Nanobody mutations at a dihydroorotase surface

The surface this nanobody covers on a Flavobacteriaceae dihydroorotase is built from helices, strands and loops, with nonpolar side chains lying among acidic residues and lysines. All structures and binding effects here are computed estimates that experiments would have to confirm.

Target sequence: MKTTIFTLLMCCFLSFSNYSQIASDQVKVGDTFTIAKVKMDNYEHIKFPRKNFIIKRGGIATYQNIVNQKVEITSLEEKKDGKIEATIQLKNGKYFFKSHKYIKVNLDEALKEKELI

Starting nanobody: EVQLVESGGRLVRTGGSLRLSCAASGFTDDIYTMGWFRQAPGKEREVVAAIHLYLGFATHASFVKGRFTISRDNAKNTVYLQMNSLKPEDTAVYYCAASKSSFTVKEEDFLYWGQGTQVTVSS

Structure prediction before any mutation:
Amino acid sequence: MKTTIFTLLMCCFLSFSNYSQIASDQVKVGDTFTIAKVKMDNYEHIKFPRKNFIIKRGGIATYQNIVNQKVEITSLEEKKDGKIEATIQLKNGKYFFKSHKYIKVNLDEALKEKELI
Amino acid sequence: EVQLVESGGRLVRTGGSLRLSCAASGFTDDIYTMGWFRQAPGKEREVVAAIHLYLGFATHASFVKGRFTISRDNAKNTVYLQMNSLKPEDTAVYYCAASKSSFTVKEEDFLYWGQGTQVTVSS
């Protein structure tokens, strides 16, 4: 039997012929979240670059200016495992670590584990 | 070892409304999707609606066509099915189900099932 499964696409896509519209409180592009404080700045699901890549791009590898900052979702994409990856940017217009405008997030996991709130 | 408990099924008249609830408990750390299925006498069980607990994406079967709405609570361990404009063909046992998969409507992806709650819609 062919089962119609919706890939989670944040552009408010309508359902296929056998399914109808998405709930009104869904996460979408343009939504804002806050980067939460986590133990030892150990983020598993917000894919911050490694220190050497930050420094290579002239950045400052500290989380002091990242924690509690607001971020905006700029894109959403379904990964191979069915989980949702987001791209985020700082809402204040600055770069993460002064080196990276965009960061990838395993969004459903980050929300579940409260790395984003 | 997830436990799902449905409630709210009862007898209602055609055109009436009913709200089903499903509470998930136990080791729910791995659950991303919850859904409602139904099985009428002599028919195969079919998905009614499913929702991603954390992202809020929801899909409803076309046969409910805006009459039913799935939603979730803030704690992400209870889902609801608001059923409006009920018809006799909505008569079925309604099952809550949960999945470790991100978003799915495929019955085989749902590992945990409640015992079901009877909804009967009279003429």

Numbering runs sequentially along each chain, without an antibody scheme. In the starting model, the binder's CDR2 loop sets L55 against target V27, I84, L107 and D108. CDR1 meets target K83, D108 and K112, CDR3 reaches G82, K83 and D108, and the framework touches target N18 to S20 and D25. Each trial mutates the best design so far, called the reference.

1. Q: Is A58T a gain or a loss for binding, in your view? A: Seemingly a loss, as predicted. Binder A58, in CDR2, only grazes the target stretch from S20 to A23. A branched threonine may be awkward there, but the variant has no reliable pose in which to check. The starting design stays the reference.

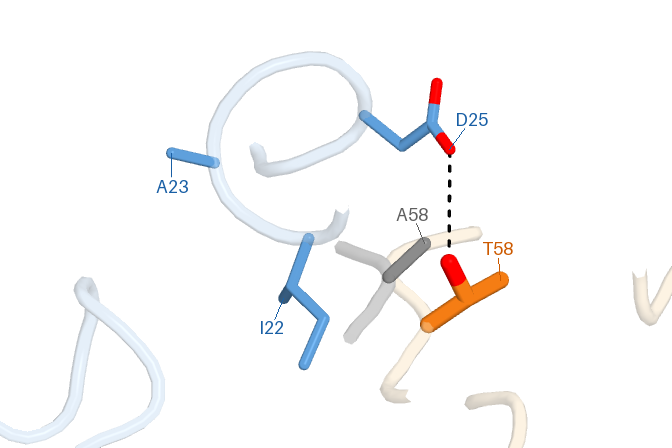
A58T near target I22, A23 and D25, with the old side chain gray, the new one orange and target residues blue. Throughout, dashed lines are the polar contacts of just the one model drawn; the text follows the consensus of the predictions, so the two can differ.

2. Q: Will the target be bound less tightly after G56Y? A: No, about equally tightly, by prediction. Binder G56 in CDR2 brushes target D25 and Q26. Tyrosine rests against D25, but the salt bridge between D25 and binder R72 disappears. The gain and loss may cancel, and the reference is unchanged.

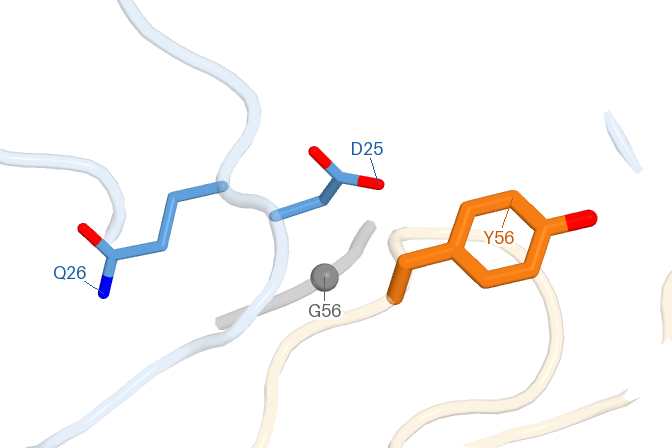
G56Y beside target D25 and Q26.

3. Q: Say we put Y32D and F57V into the binder. Gain, loss, or no real change? A: A predicted loss. In the reference, Y32 of CDR1 lies against target K83, D108 and K112, while F57 of CDR2 touches target M10 and Q26. Removing both rings plausibly costs packing, but the variant's pose is uncertain and neither mutation can be blamed alone. Neither is kept.

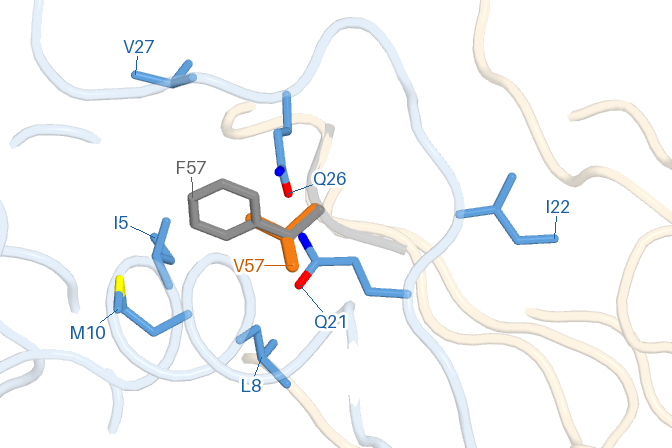
F57V with target residues including M10, Q26 and V27.

4. Q: If Y32E were built, would it beat the reference at binding? A: Probably not; it is predicted to fall short. Glutamate might seem a good partner for target K83 and K112, but binder Y32 also touches the acidic D108. Charge repulsion or loss of the ring's packing could be responsible, though no dependable pose settles it. The mutation is dropped.

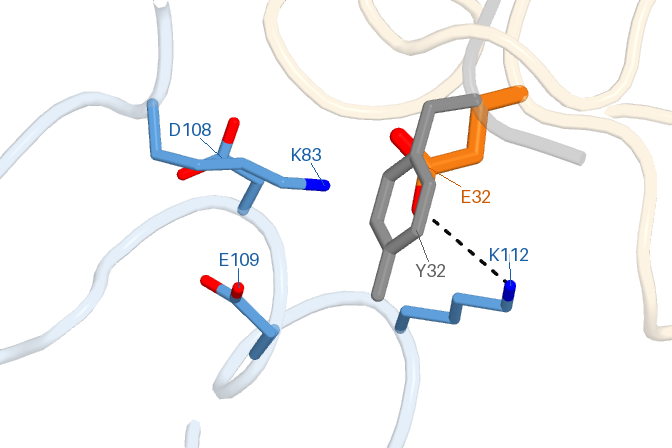
Y32E among target K83, D108, E109 and K112.

5. Q: Suppose F57I were present. Would this be a poorer binder? A: No, it is predicted to be about as good as before. Isoleucine keeps the position nonpolar and may stand in for phenylalanine against target M10 and Q26. Its contacts cannot be assigned with confidence, however, and the reference stands.

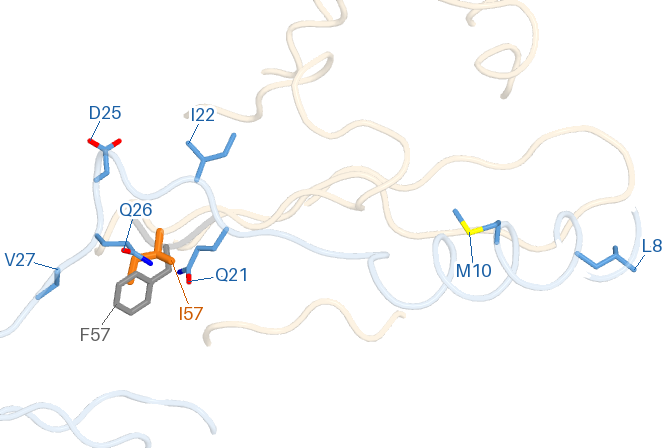
F57I with target residues including M10, Q26 and V27.

6. Q: Would you call G56Q with V105N a gain or a loss? A: Seemingly a loss in computed binding. Binder G56 has little contact to lose, whereas V105 in CDR3 leans on target Y19. Polar asparagine may suit that ring less well, but the pose is unresolved and the glutamine could also contribute. Both are set aside.

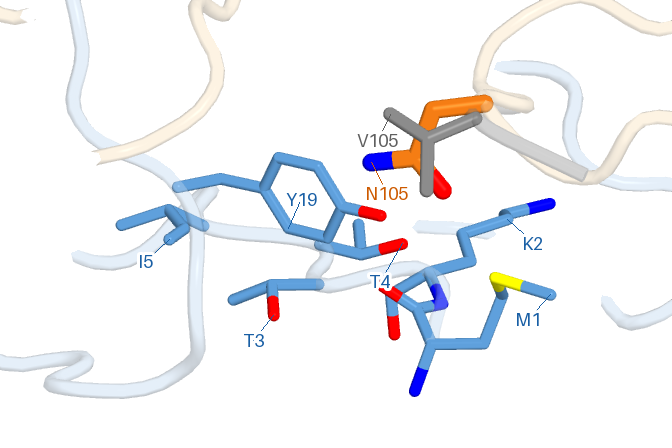
V105N with target Y19 and M1 to I5.

7. Q: Will the target be held less tightly after F57W? A: No, more tightly, the prediction says. Binder F57 touches target M10 and Q26. Tryptophan keeps Q26, trades M10 for V27 and I84, and hydrogen-bonds to the V27 backbone. Its larger ring carries an NH donor that phenylalanine and isoleucine lack, so both reach and hydrogen bonding probably help. This variant becomes the reference.

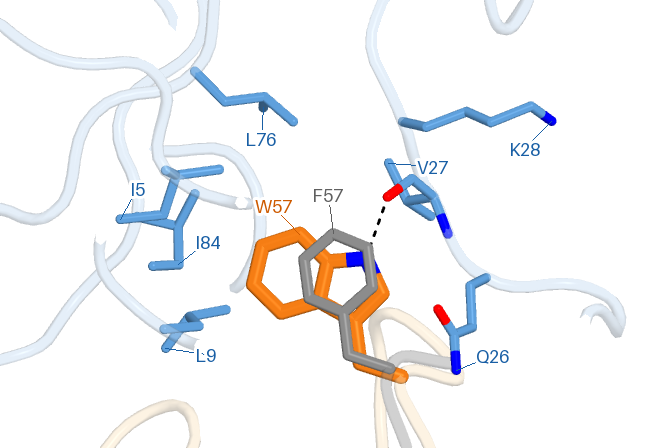
F57W with target residues including Q26, V27, L76 and I84.

8. Q: Say we engineer in L55F. Gain, loss, or no real change in binding? A: A computed loss. Binder L55 nestles among target V27, I84, L107 and D108, and its backbone hydrogen-bonds to that of V27. A rigid phenyl ring may fit this spot poorly despite being hydrophobic, although no trustworthy pose shows a clash. Leucine stays.

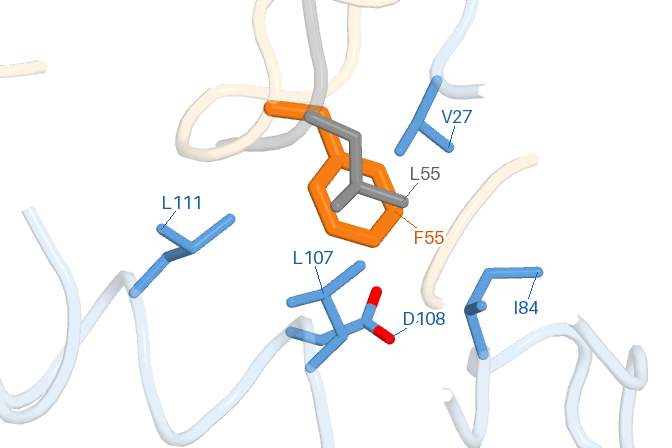
L55F among target V27, I84, L107, D108 and L111.

9. Q: Would a variant with H52S and S101R outdo the reference? A: Most likely yes, by a large predicted margin. In CDR2, serine gives up the contact that H52 makes with target D108. In CDR3, S101 has no steady partner, but arginine forms a salt bridge with target E78 and lies against G82. Binder S102 also gains a hydrogen bond to the target's I84 backbone. The new charge pair is an appealing explanation, though this trial cannot separate the mutations. Both enter the reference.

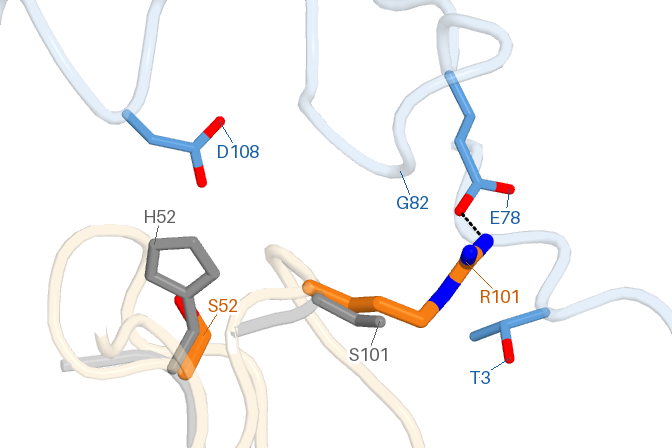
S101R and H52S with target T3, E78, G82 and D108.

10. Q: Suppose Y32L were present. Would the nanobody become a poorer binder? A: No, a better one, as modelled. Binder Y32 now touches target K83, D108, E109 and K112. Leucine retains only K83 and D108, and binder S102 loses a hydrogen bond to the target's G82 backbone. The contacts do not explain the improvement; perhaps a compact nonpolar side chain fits more easily. Y32L is carried forward.

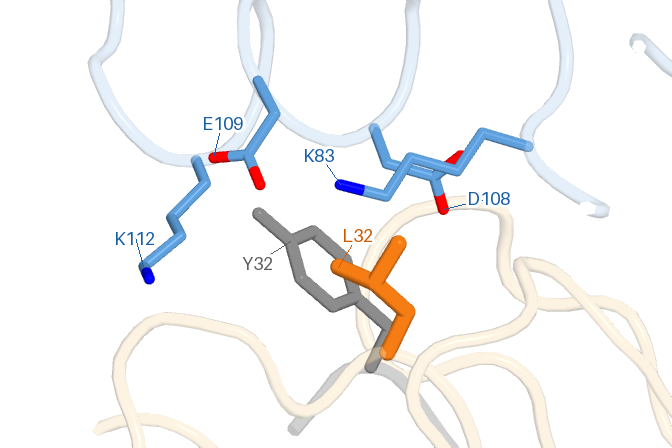
Y32L among target K83, D108, E109 and K112.

11. Q: In your view, is I31V with W57I a gain or a loss? A: Seemingly a loss in predicted binding. Binder position 31, in CDR1, makes no lasting contact with either side chain. At position 57, isoleucine keeps target Q26 but loses tryptophan's contacts with L76 and I84 and its hydrogen bond to V27. The pose shifts, adding framework contacts with target N18, S20 and I22. Losing tryptophan is the likelier cause, though it is not isolated here. The reference holds.

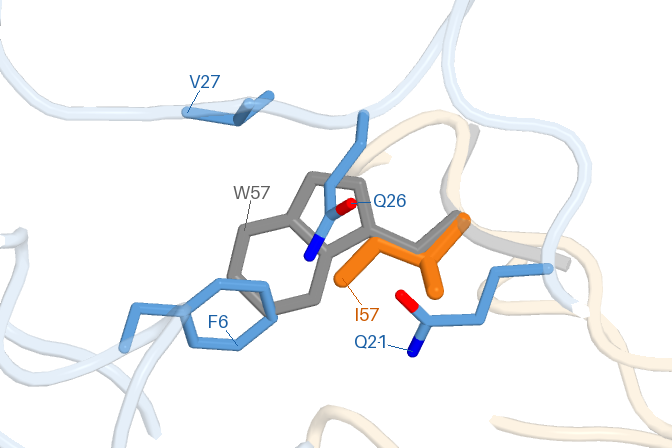
W57I near target F6, Q21, Q26 and V27, with the old binder laid onto the new pose.

12. Q: Will binding be less tight after L32H? A: Yes, far less tight, by prediction. Like leucine, histidine touches target K83 and D108, and it adds a hydrogen bond to E109. Binder S102 regains its bond to target G82 as the pose shifts. These additions do not account for the loss, though partly burying a polar ring may cost more than they return. L32 remains.

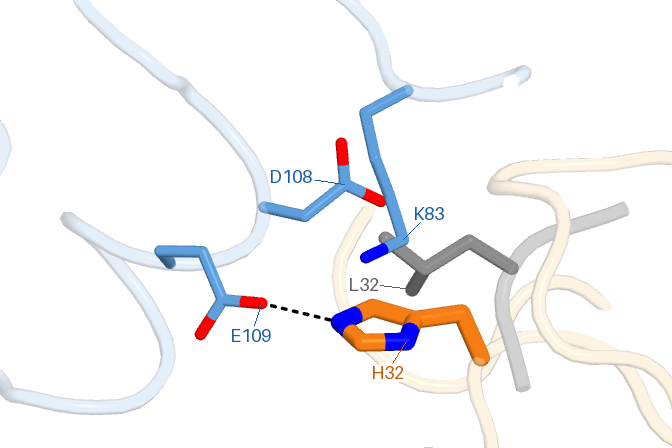
L32H beside target K83, D108 and E109.

13. Q: Say we introduce Y54R and S102K. Gain, loss, or no real change? A: A large predicted loss. Binder Y54 in CDR2 rests on target D108 and K112, while S102 hydrogen-bonds to D108 and the backbones of G82 and I84. Lysine is probably too long to reproduce serine's close fit, and arginine may be unwelcome beside K112. With no reliable pose, the blame cannot be divided. Neither is kept.

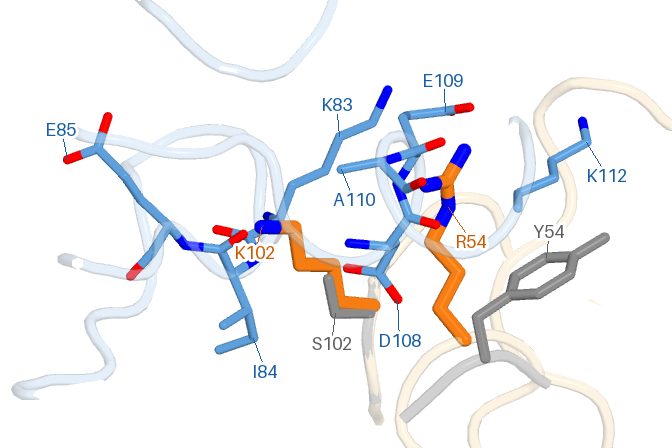
S102K and Y54R near target K83, I84, D108 and K112, with the variant laid onto the earlier design's pose.

14. Q: If L32Y and G56D were built together, would they beat the reference? A: Probably not; predicted binding falls far short. Tyrosine recovers its contacts with target E109 and K112. Binder D56 takes over from L55 in bonding to the target's V27 backbone, and the shifted pose brings binder T59 to A61 against target Y19 and S20. Undoing Y32L probably contributes, and an aspartate near target D25 may add repulsion. The reference is unchanged.

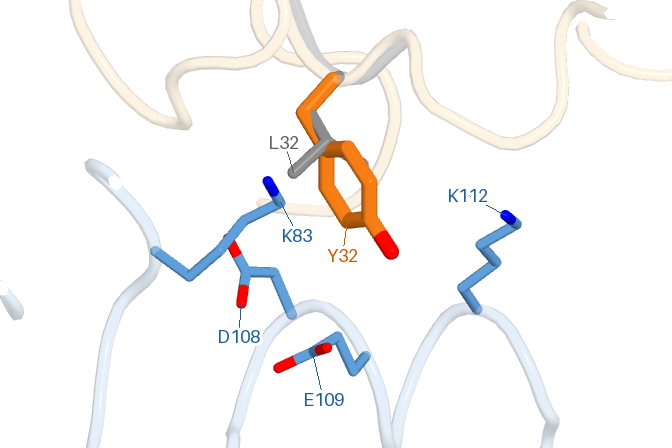
L32Y among target K83, D108, E109 and K112, with the old binder laid onto the new pose.

15. Q: Suppose R101S were present. Would this make a poorer binder? A: Yes, a far poorer one, as computed. Serine loses the salt bridge to target E78 and the contact with G82, finds no stable replacement, and the pose moves. Because binder S52 stays in place, this isolates the arginine and supports its importance in trial 9. R101 is retained.

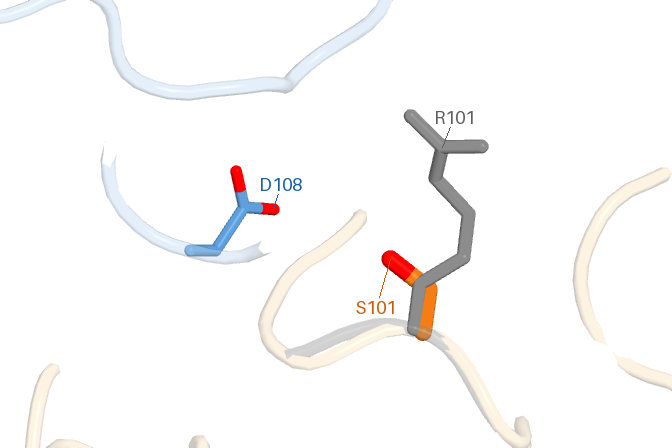
R101S and target D108, with the old binder laid onto the new pose.

16. Q: Would you judge Y54N a gain or a loss for binding? A: Seemingly a loss, and a large one in the prediction. Binder Y54 lays a broad ring against target D108 and K112, a surface that short, polar asparagine probably cannot cover. The variant's placement is uncertain, but replacing this tyrosine alone is enough for a steep drop. Y54 stays.

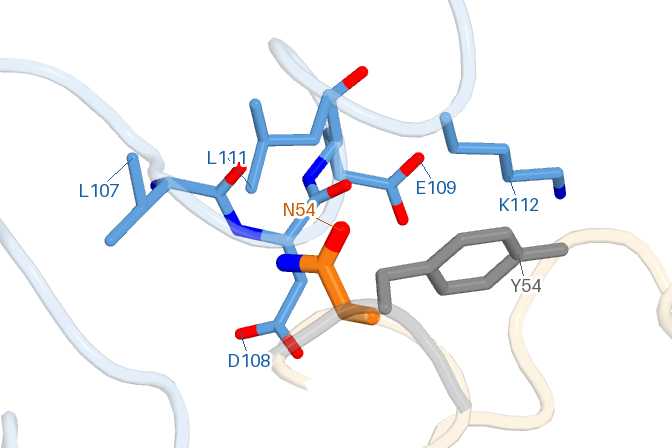
Y54N near target L107, D108, E109, L111 and K112, with the variant laid onto the earlier design's pose.

The best design in the series comes from trial 10 and carries Y32L, H52S, F57W and S101R. It is predicted to bind far better than the start, with a confidently modelled interface.

Final nanobody: EVQLVESGGRLVRTGGSLRLSCAASGFTDDILTMGWFRQAPGKEREVVAAISLYLGWATHASFVKGRFTISRDNAKNTVYLQMNSLKPEDTAVYYCAASKRSFTVKEEDFLYWGQGTQVTVSS

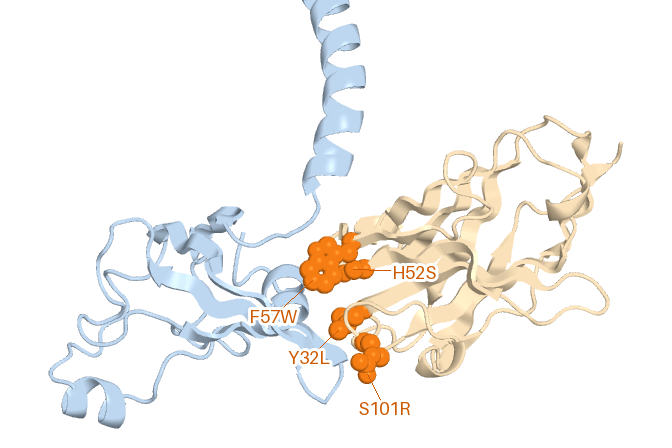
The whole final complex, with the target pale blue, the binder pale orange and side chains that differ from the start as orange spheres.

For this target, the predictions favor a CDR2 with leucine at 55 against target I84 and L107, tyrosine at 54 across D108 and K112, and tryptophan at 57 reaching L76, I84 and the V27 backbone. In CDR3, they favor a long, positive arginine at 101 to pair with target E78, beside a small hydrogen-bonding serine at 102, which is never varied alone. In CDR1, they favor compact, nonpolar leucine at 32. Salt bridges from binder D29 to target K112 and binder R72 to target D25 complete the modelled interface, while the separate value of H52S is unknown.

The predictions argue against acidic residues or histidine at binder position 32, asparagine at 54, phenylalanine at 55, threonine at 58 and serine at 101. They also counsel caution about extra hydrogen bonds that come with a shifted pose, since those variants all rank below their reference.